Editing an antibody Fv against the sulfurtransferase GlpE

A tyrosine at the very end of the target chain marked the binding site, which otherwise spanned several helices and loops rich in glutamine, histidine and charged side chains. The target was the thiosulfate sulfurtransferase GlpE from Usitatibacter, and the binder was an antibody Fv. Every structure and binding effect described here was computed, and none was measured.

Target sequence: MANAPVVREIPATELKAMFDRGETFELIDVRTRAERSIAEIHGSRLLDQGSYDALTQLDHDTPLVFTCHHGERSRQAAQHFAQLGFENVSNVSDGIDGWSLSVDPGVRRY

Starting design: VH: QVQLQQSGPGLVKPSGTLSLTCAVSGASISSDDYLSWVRQSPGRGLEWIGGIYVPAPTFYSPSLKSRVTMSVDQPKNQFSLHLTSVTAADTAVYYCARSEDGRDYWGQGTLVTVSS VL: DIQLTQSPSSLSVSVGDRVTITCRASQAITYLLAWYQQKPGKAPKLLLYAASRLASGVPSRFSGSGSGTDFTLTISSLQPEDFATYYCQHYGDVHFFGGGTKVEIK

Here is the predicted structure of the unmutated complex.
């Protein structure tokens, strides 16, 4: 049976641990610009047409981590990039809401 | 089961304001839900009017932005559409919609006719 | 503004036929492409989203593919209940619909 691309589901606390270990990865926010204007995770970049085009051109071993509000939209994005051939794809399963609750209460919840 | 029930007048005079309300039952309005208005006419097909992830600012269709406002009343579990300075070109069936991962819910549609 | 052009605007087909409908964007877009089915007098119904993902409760004879400017809806074996009008939609921050494709009985 061939290995299929797999999206790792990680909590916001693991994302924090990845930052603390100094790991190199792209952190991608898939929310709307309007939502990003409320709050954001420091170090994240918004997925728009320009960043989408740049990301799809990266080497497929580049670690990608996707986040949204609660993990649903970002799971879709993560699955899409896995289907494009990216081999190291993670979804933050509790999103920026989980980040605010578990990691950085200075990030506003909504 | 989640249901969307539309209300509002089906006849509006030219230069007046079109106002519609969508009541949500079976679930509370939350920030995870995308709420939107869409209209449909024979000449223009399906046209997205605007949408929102509460409480973020609403995005509107560029062609309607100067005349349109959406609002959300979370305590009443409803959201509304207001379109000002209407003309005959605004005659259409108006739909409210609520979207979540892999599911959509639509109101029953309201034919709004702009006529003197 | 993004314009979505659907082809064909209509087609006449028989039950059991393979149906292919295309949606072309006026500029490259992301994977945020949905397909809807609409029958007369009814609201649209979501079929596919994120270009290729099947919506809840939609039969597997429906499939979607594409990237960039060119997207495709396929019905592998048309059923009597599939005679309808089909619309594509780009749903970024601002949403745009295609003009529709009417699938009618031959």
């Amino acid at each position: 049976m061939a290995n299929a691309p797999v999206v790792r589901e990680i909590p916001a606390t693991e994302l924090k641990a990845m930052f603390d270990r100094g790991e190199t990865f792209e952190l991608i926010d898939v929310r709307t610009r309007a939502e990003r204007s409320i709050a954001e995770i420091h170090g994240s970049r918004l997925l728009d047409q320009g960043s989408y085009d740049a990301l799809t051109q990266l080497d497929h071993d580049t670690p990608l981590v996707f986040t949204c509000h609660h993990g649903e939209r970002s799971r879709q994005a993560a699955q899409h990039f896995a289907q494009l051939g990216f081999e190291n794809v993670s979804n933050v399963s509790d999103g920026i809401d989980g980040w605010s609750l578990s990691v950085d209460p200075g990030v506003r919840r909504y | 089961q989640v249901q969307l029930q539309q209300s509002g007048p089906g006849l509006v005079k030219p230069s007046g304001t079109l106002s519609l309300t969508c009541a949500v039952s079976g679930a509370s309005i939350s920030s995870d839900d995308y709420l939107s208005w869409v209209r449909q006419s024979p000449g223009r097909g399906l046209e997205w009017i605007g949408g929102i992830y509460v409480p973020a600012p609403t995005f509107y269709s560029p062609s309607l932005k100067s005349r349109v406002t959406m609002s959300v009343d979370q305590p009443k579990n409803q959201f509304s559409l207001h379109l000002t300075s209407v003309t005959a070109a605004d005659t259409a069936v108006y739909y409210c919609a609520r979207s979540e991962d892999g599911r959509d819910y639509w109101g029953q549609g309201t034919l709004v006719t702009v006529s003197s | 503004d993004i314009q979505l052009t659907q082809s064909p605007s209509s087609l006449s087909v028989s039950v059991g036929d393979r149906v292919t409908i295309t949606c072309r964007a006026s500029q490259a877009i992301t994977y945020l492409l949905a397909w809807y089915q609409q029958k007369p007098g009814k609201a649209p119904k979501l079929l596919l989203y994120a270009a290729s993902r099947l919506a809840s409760g939609v039969p597997s004879r429906f499939s979607g593919s594409g990237s960039g400017t060119d997207f495709t809806l396929t019905i592998s074996s048309l059923q009597p209940e599939d005679f309808a009008t089909y619309y594509c939609q780009h749903y970024g921050d601002v949403h745009f619909f295609g003009g529709g494709t009417k699938v009618e009985i031959k």

Numbering ran sequentially along each chain, without an antibody scheme. Binder residues are marked heavy or light, and unmarked residues belong to the target. Each round edited the best design so far, called the reference, and was judged against it.

Round 1 put heavy Y53H + light T30S + light R53N into the binder, and predicted affinity fell. In CDR-H2, heavy Y53 had lain against target T32, E35 and R73, whereas the smaller histidine reached only R73. In CDR-L1, light S30 still touched Y52 but lost the threonine's packing and backbone hydrogen bond with Q49. In CDR-L2, light N53 preserved a hydrogen bond to Q79. Elsewhere, heavy D101 gained a salt bridge to R75 and heavy D32 lost its hydrogen bond to H70. Thinner packing was a plausible cause, though no single edit could be blamed.

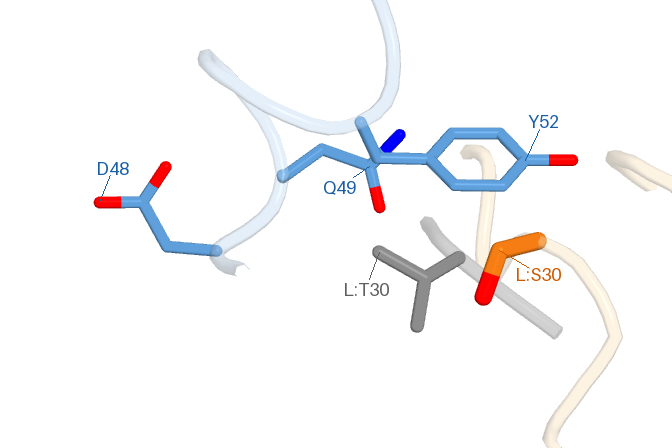
Light T30S beside target D48, Q49 and Y52, with the old side chain gray, the new one orange and target residues blue. Only one of the repeated predictions is pictured each time, with dashes for its possible hydrogen bonds; the discussion ignores those that don't recur across predictions.

In round 2, the model output for heavy Y53W + light I29S + light R53N was greatly impaired binding. The variant found no reliable placement, so its contacts could not be read. Tryptophan may have been too bulky for the space by T32, E35 and R73. Light I29 had only grazed Q49, but replacing it with a small polar residue could have loosened CDR-L1.

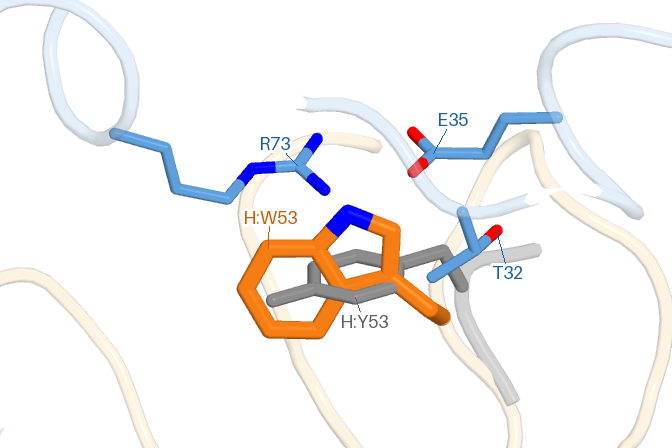
Heavy Y53W laid onto the reference pose, with target T32, E35 and R73.

Following light Y49M in round 3, predicted binding was sharply reduced. This framework tyrosine had rested on Q76, which methionine scarcely reached. The binder shifted, and heavy D101 lost its hydrogen bond to Q76, while heavy S31 left Y110 and heavy A56 left A34. A flexible, unbranched side chain seemed a poor support for that glutamine.

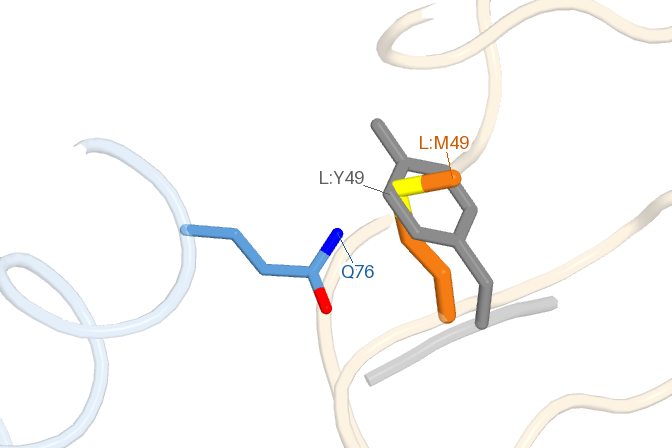
Light Y49M beside target Q76.

In round 4, light Y31H + light Y49V + light D93R produced far looser modelled binding than the reference. No dependable pose emerged. Light Y31 had nestled among L47, Y52, A77 and H80, a largely hydrophobic patch that histidine would cover less well. Valine may have been too short to reach Q76. In CDR-L3, light D93 had formed a salt bridge with R33, so arginine there would face a like charge.

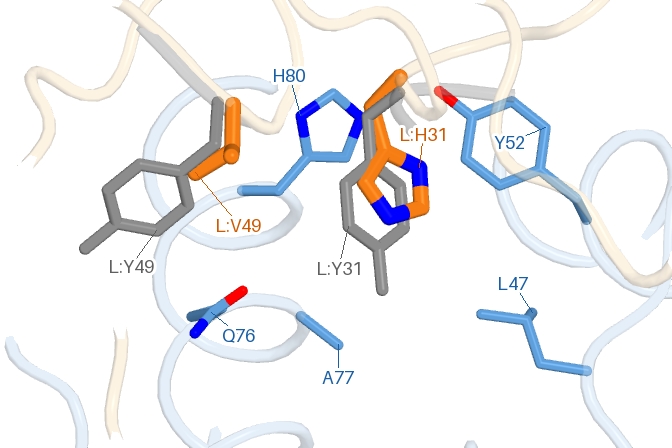
Light Y31H + light Y49V laid onto the reference pose, with target L47, Y52, Q76, A77 and H80.

According to the structural model, heavy P57Q + light T30V + light S52N greatly decreased binding in round 5. Heavy P57 had touched A34, light T30 had met Q49 and Y52, and light S52 had brushed Q83, but the variant's placement was uncertain. Removing proline could have relaxed CDR-H2, and valine kept threonine's shape without its hydroxyl. Neither explanation was tested alone.

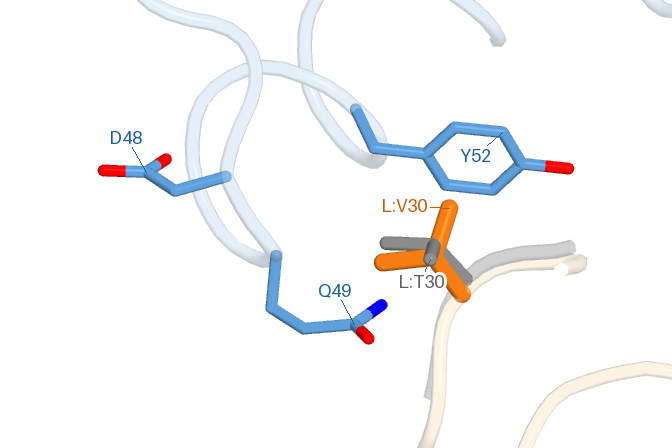
Light T30V beside target D48, Q49 and Y52.

In round 6, heavy D101G appeared to impair predicted binding severely. This CDR-H3 aspartate had pressed against the like-charged E72, but it had also hydrogen-bonded to Q76. Glycine hardly touched Q76, and the binder moved, losing heavy-chain contacts with Y110, H70 and E35. The lost bond and glycine's added flexibility probably outweighed any relief from repulsion.

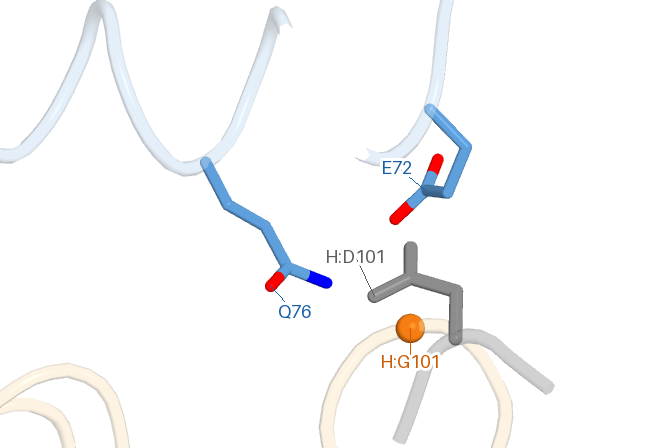
Heavy D101G beside target E72 and Q76.

When light D93T went into the binder in round 7, predicted affinity fell steeply. Aspartate had contacted T32 and paired with R33, and with threonine the binder could not be placed with confidence. Because this edit came alone, it showed that the starting design depended on the aspartate in the model, most likely for its negative charge.

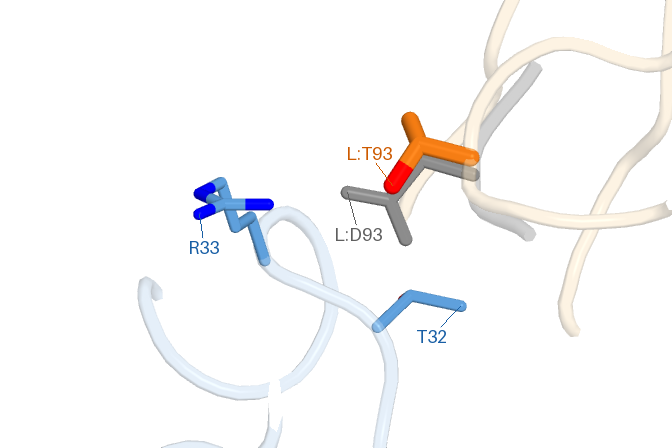
Light D93T laid onto the reference pose, with target T32 and R33.

For heavy S31F + heavy A56I + heavy P57M in round 8, the model returned much poorer binding. The binder adopted a different pose altogether. Heavy position 31, in CDR-H1, moved from Y110 to L47, D48, Q49 and Y52. Heavy 56 left A34 and E35 for A77 and H80, and heavy 57 left A34 for V30 and R73. The larger hydrophobic side chains perhaps did not fit the original arrangement, and their new contacts did not make up for losing it.

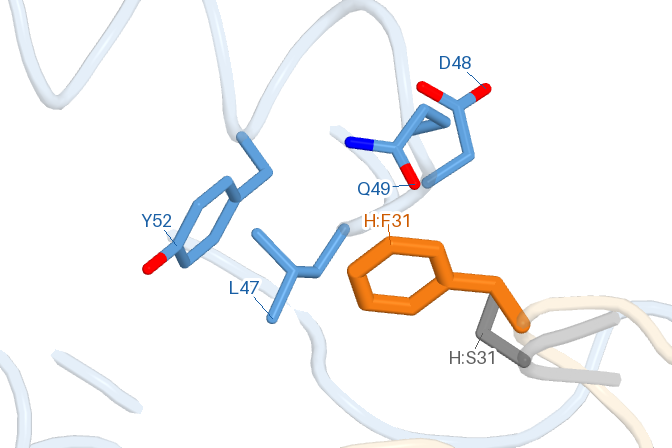
Heavy S31F with target L47, D48, Q49 and Y52, the old binder laid onto the new pose.

After heavy S31Q + light A50T + light D93N in round 9, computed binding was greatly reduced. There was no trustworthy pose to inspect. Heavy S31, against Y110, and light A50, at the edge of Q76, had both been enlarged. Light N93 kept aspartate's shape but lacked the charge to pair with R33, a loss consistent with round 7.

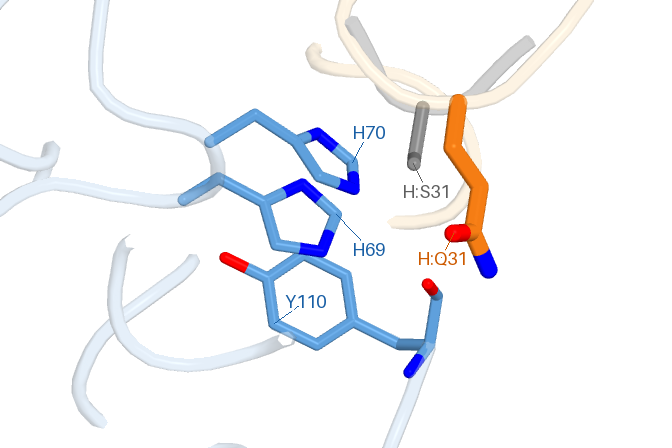
Heavy S31Q laid onto the reference pose, with target H69, H70 and Y110.

Compared with the reference, heavy Y53Q + light Y31R + light D93L gave far looser predicted binding in round 10. The pose was again unresolved. Both broadly packed tyrosines had given way to flexible polar side chains, and leucine could offer R33 no salt bridge. Any of these losses might have sufficed.

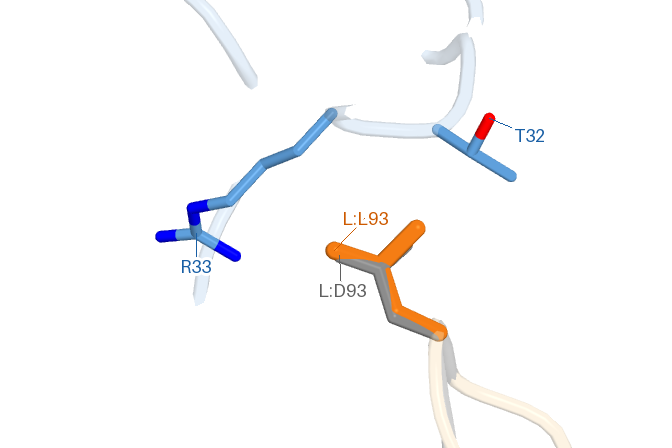
Light D93L laid onto the reference pose, with target T32 and R33.

In round 11, the structural model indicated that light R53F increased binding. Arginine had made a hydrogen bond to Q79, whereas phenylalanine lay across Q76, Q79 and Q83, which lined one face of a helix. Although glutamine is polar, its methylenes and flat amide offer a good surface for a ring, and that broader packing probably explained the gain. This variant became the reference.

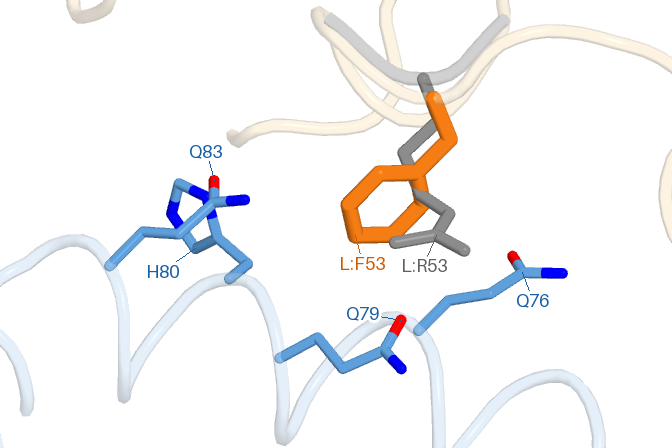
Light R53F beside target Q76, Q79, H80 and Q83.

Heavy F59S + light I29L + light Y31K, in round 12, appeared to weaken modelled binding greatly. The variant had no settled placement. Heavy F59 had covered A34, and light I29 had only skimmed Q49 and Y52. Light K31 would bring a charge into the patch around L47 and A77, which made it a reasonable suspect, though an unproven one.

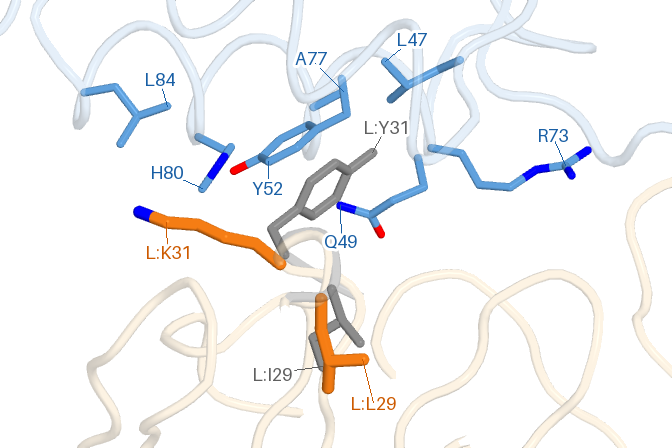
Light Y31K + light I29L laid onto the reference pose, with target L47, Q49, Y52, A77 and H80 among the residues drawn.

With heavy S31T + heavy D32N + light Y49L in the binder in round 13, predicted affinity roughly held. In the reference, heavy S31 now hydrogen-bonded to H69. Threonine instead leaned on H69 and bonded to H70, while heavy N32 still touched H70 but lost aspartate's hydrogen bond, so the changes may have cancelled. Light L49 maintained the packing on Q76 that methionine had lost. The edits were not kept.

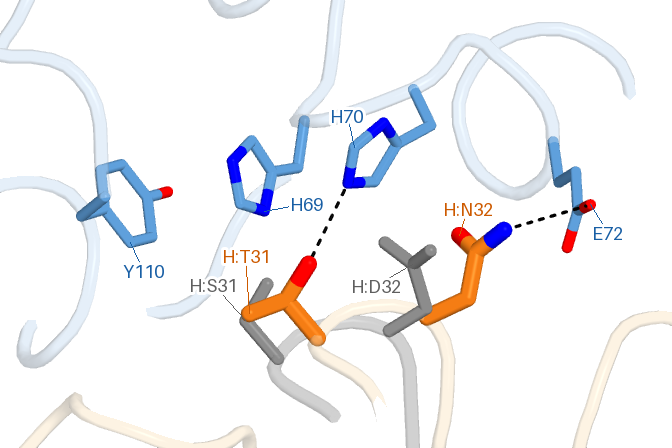
Heavy S31T + heavy D32N beside target H69, H70, E72 and Y110.

The model output for heavy F59I in round 14 was improved binding. Both side chains sat against A34 from CDR-H2, so the contacts did not explain the gain, although they showed that a ring was unnecessary there. The edit was carried forward.

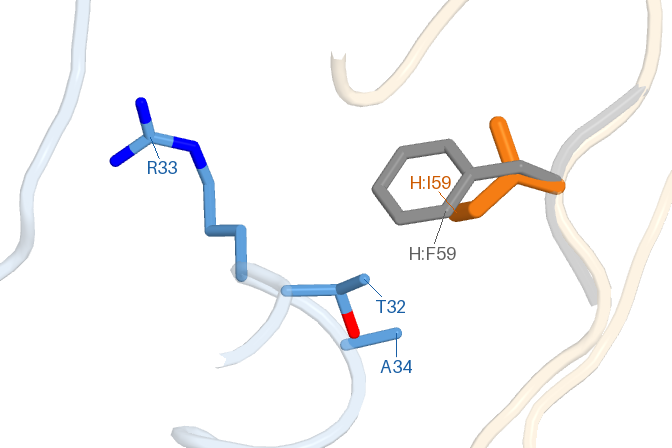
Heavy F59I beside target T32, R33 and A34.

Following heavy S31T alone in round 15, predicted binding was essentially unaltered. A hydrogen bond to H69 gave way to packing against the same histidine, apparently an even trade. The reference kept its serine.

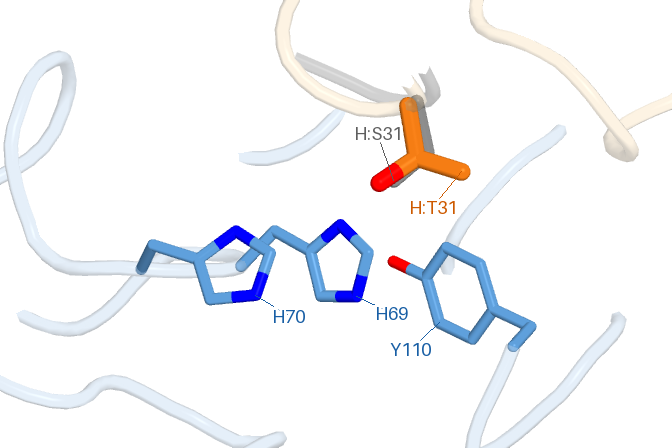
Heavy S31T beside target H69, H70 and Y110.

In round 16, heavy I59D + heavy E100R + light A51I produced tighter modelled binding than the reference. Heavy E100, in CDR-H3, had made no lasting contact, but arginine formed a salt bridge with E72, plausibly easing an acidic cluster that included heavy D101. Heavy D59 withdrew from packing on A34 and only grazed it and T32. Light I51 just reached H80, where alanine had made no steady contact. The salt bridge was the most evident explanation, but it was never isolated. All three edits entered the reference.

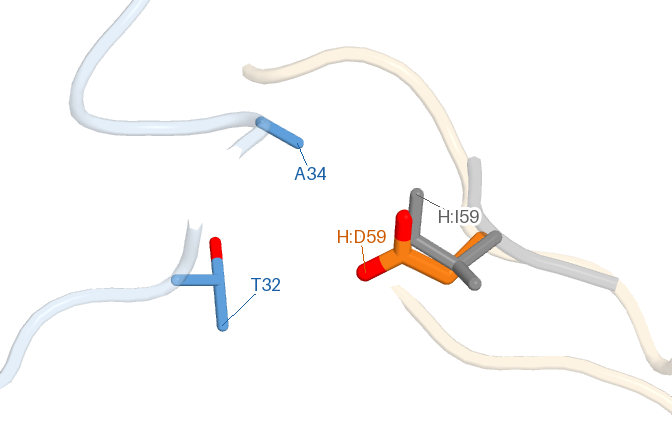
Heavy I59D beside target T32 and A34.

According to the model, light Y49H left binding about unchanged in round 17. Histidine rested on Q76 as tyrosine had, although heavy D101 lost its hydrogen bond to that residue. The smaller ring seemed an adequate support, but the reference kept its tyrosine.

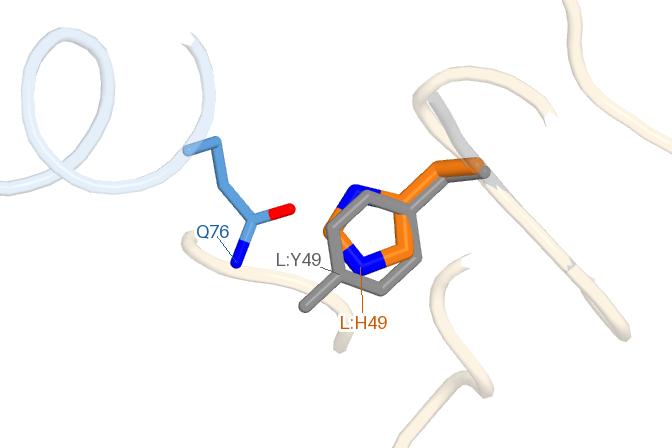
Light Y49H beside target Q76.

The best design was therefore the one from round 16, carrying heavy F59D + heavy E100R + light A51I + light R53F relative to the start. It was predicted to bind far better than the starting design, and its interface was modelled with confidence.

Final design: VH: QVQLQQSGPGLVKPSGTLSLTCAVSGASISSDDYLSWVRQSPGRGLEWIGGIYVPAPTDYSPSLKSRVTMSVDQPKNQFSLHLTSVTAADTAVYYCARSRDGRDYWGQGTLVTVSS VL: DIQLTQSPSSLSVSVGDRVTITCRASQAITYLLAWYQQKPGKAPKLLLYAISFLASGVPSRFSGSGSGTDFTLTISSLQPEDFATYYCQHYGDVHFFGGGTKVEIK

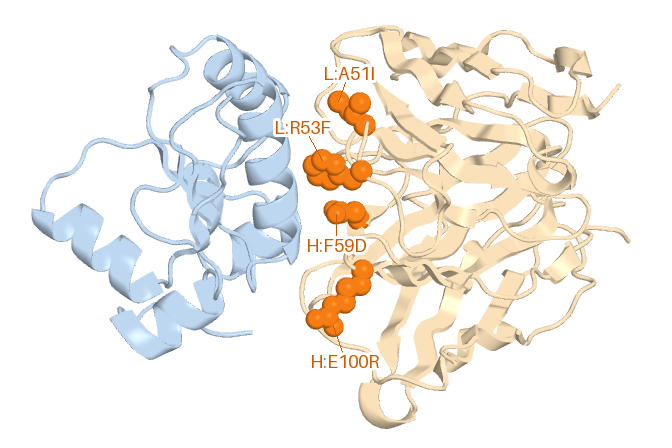
The whole final complex, with the target pale blue, the binder pale orange and side chains that differ from the start as orange spheres.

Taken together, the predictions favored close attention to the target helix running from E72 to Q83. An aromatic ring at light 53 across its glutamines was a clear single-edit gain. The best design also had arginine at heavy 100 facing E72, aspartate at heavy 101 bonded to Q76, and light S52 bonded to Q83. Light 49 seemed to need a side chain that stayed against Q76, as tyrosine, histidine and leucine did.

Elsewhere, the predictions favored keeping tyrosine at light 31 and heavy 53, threonine at light 30, and compact residues at heavy 56 and 57, although these were changed only in combination. Small polar residues at heavy 31 and 32 suited H69 and H70, and heavy 59 did not need its ring. Light D93 mattered in the starting design, so it called for caution even though its salt bridge was not among the final contacts. The changes to avoid in these models were glycine at heavy 101, methionine at light 49, loss of the negative charge at light 93, and combinations that put a positive charge at light 31 or added bulk across heavy 31, 56 and 57.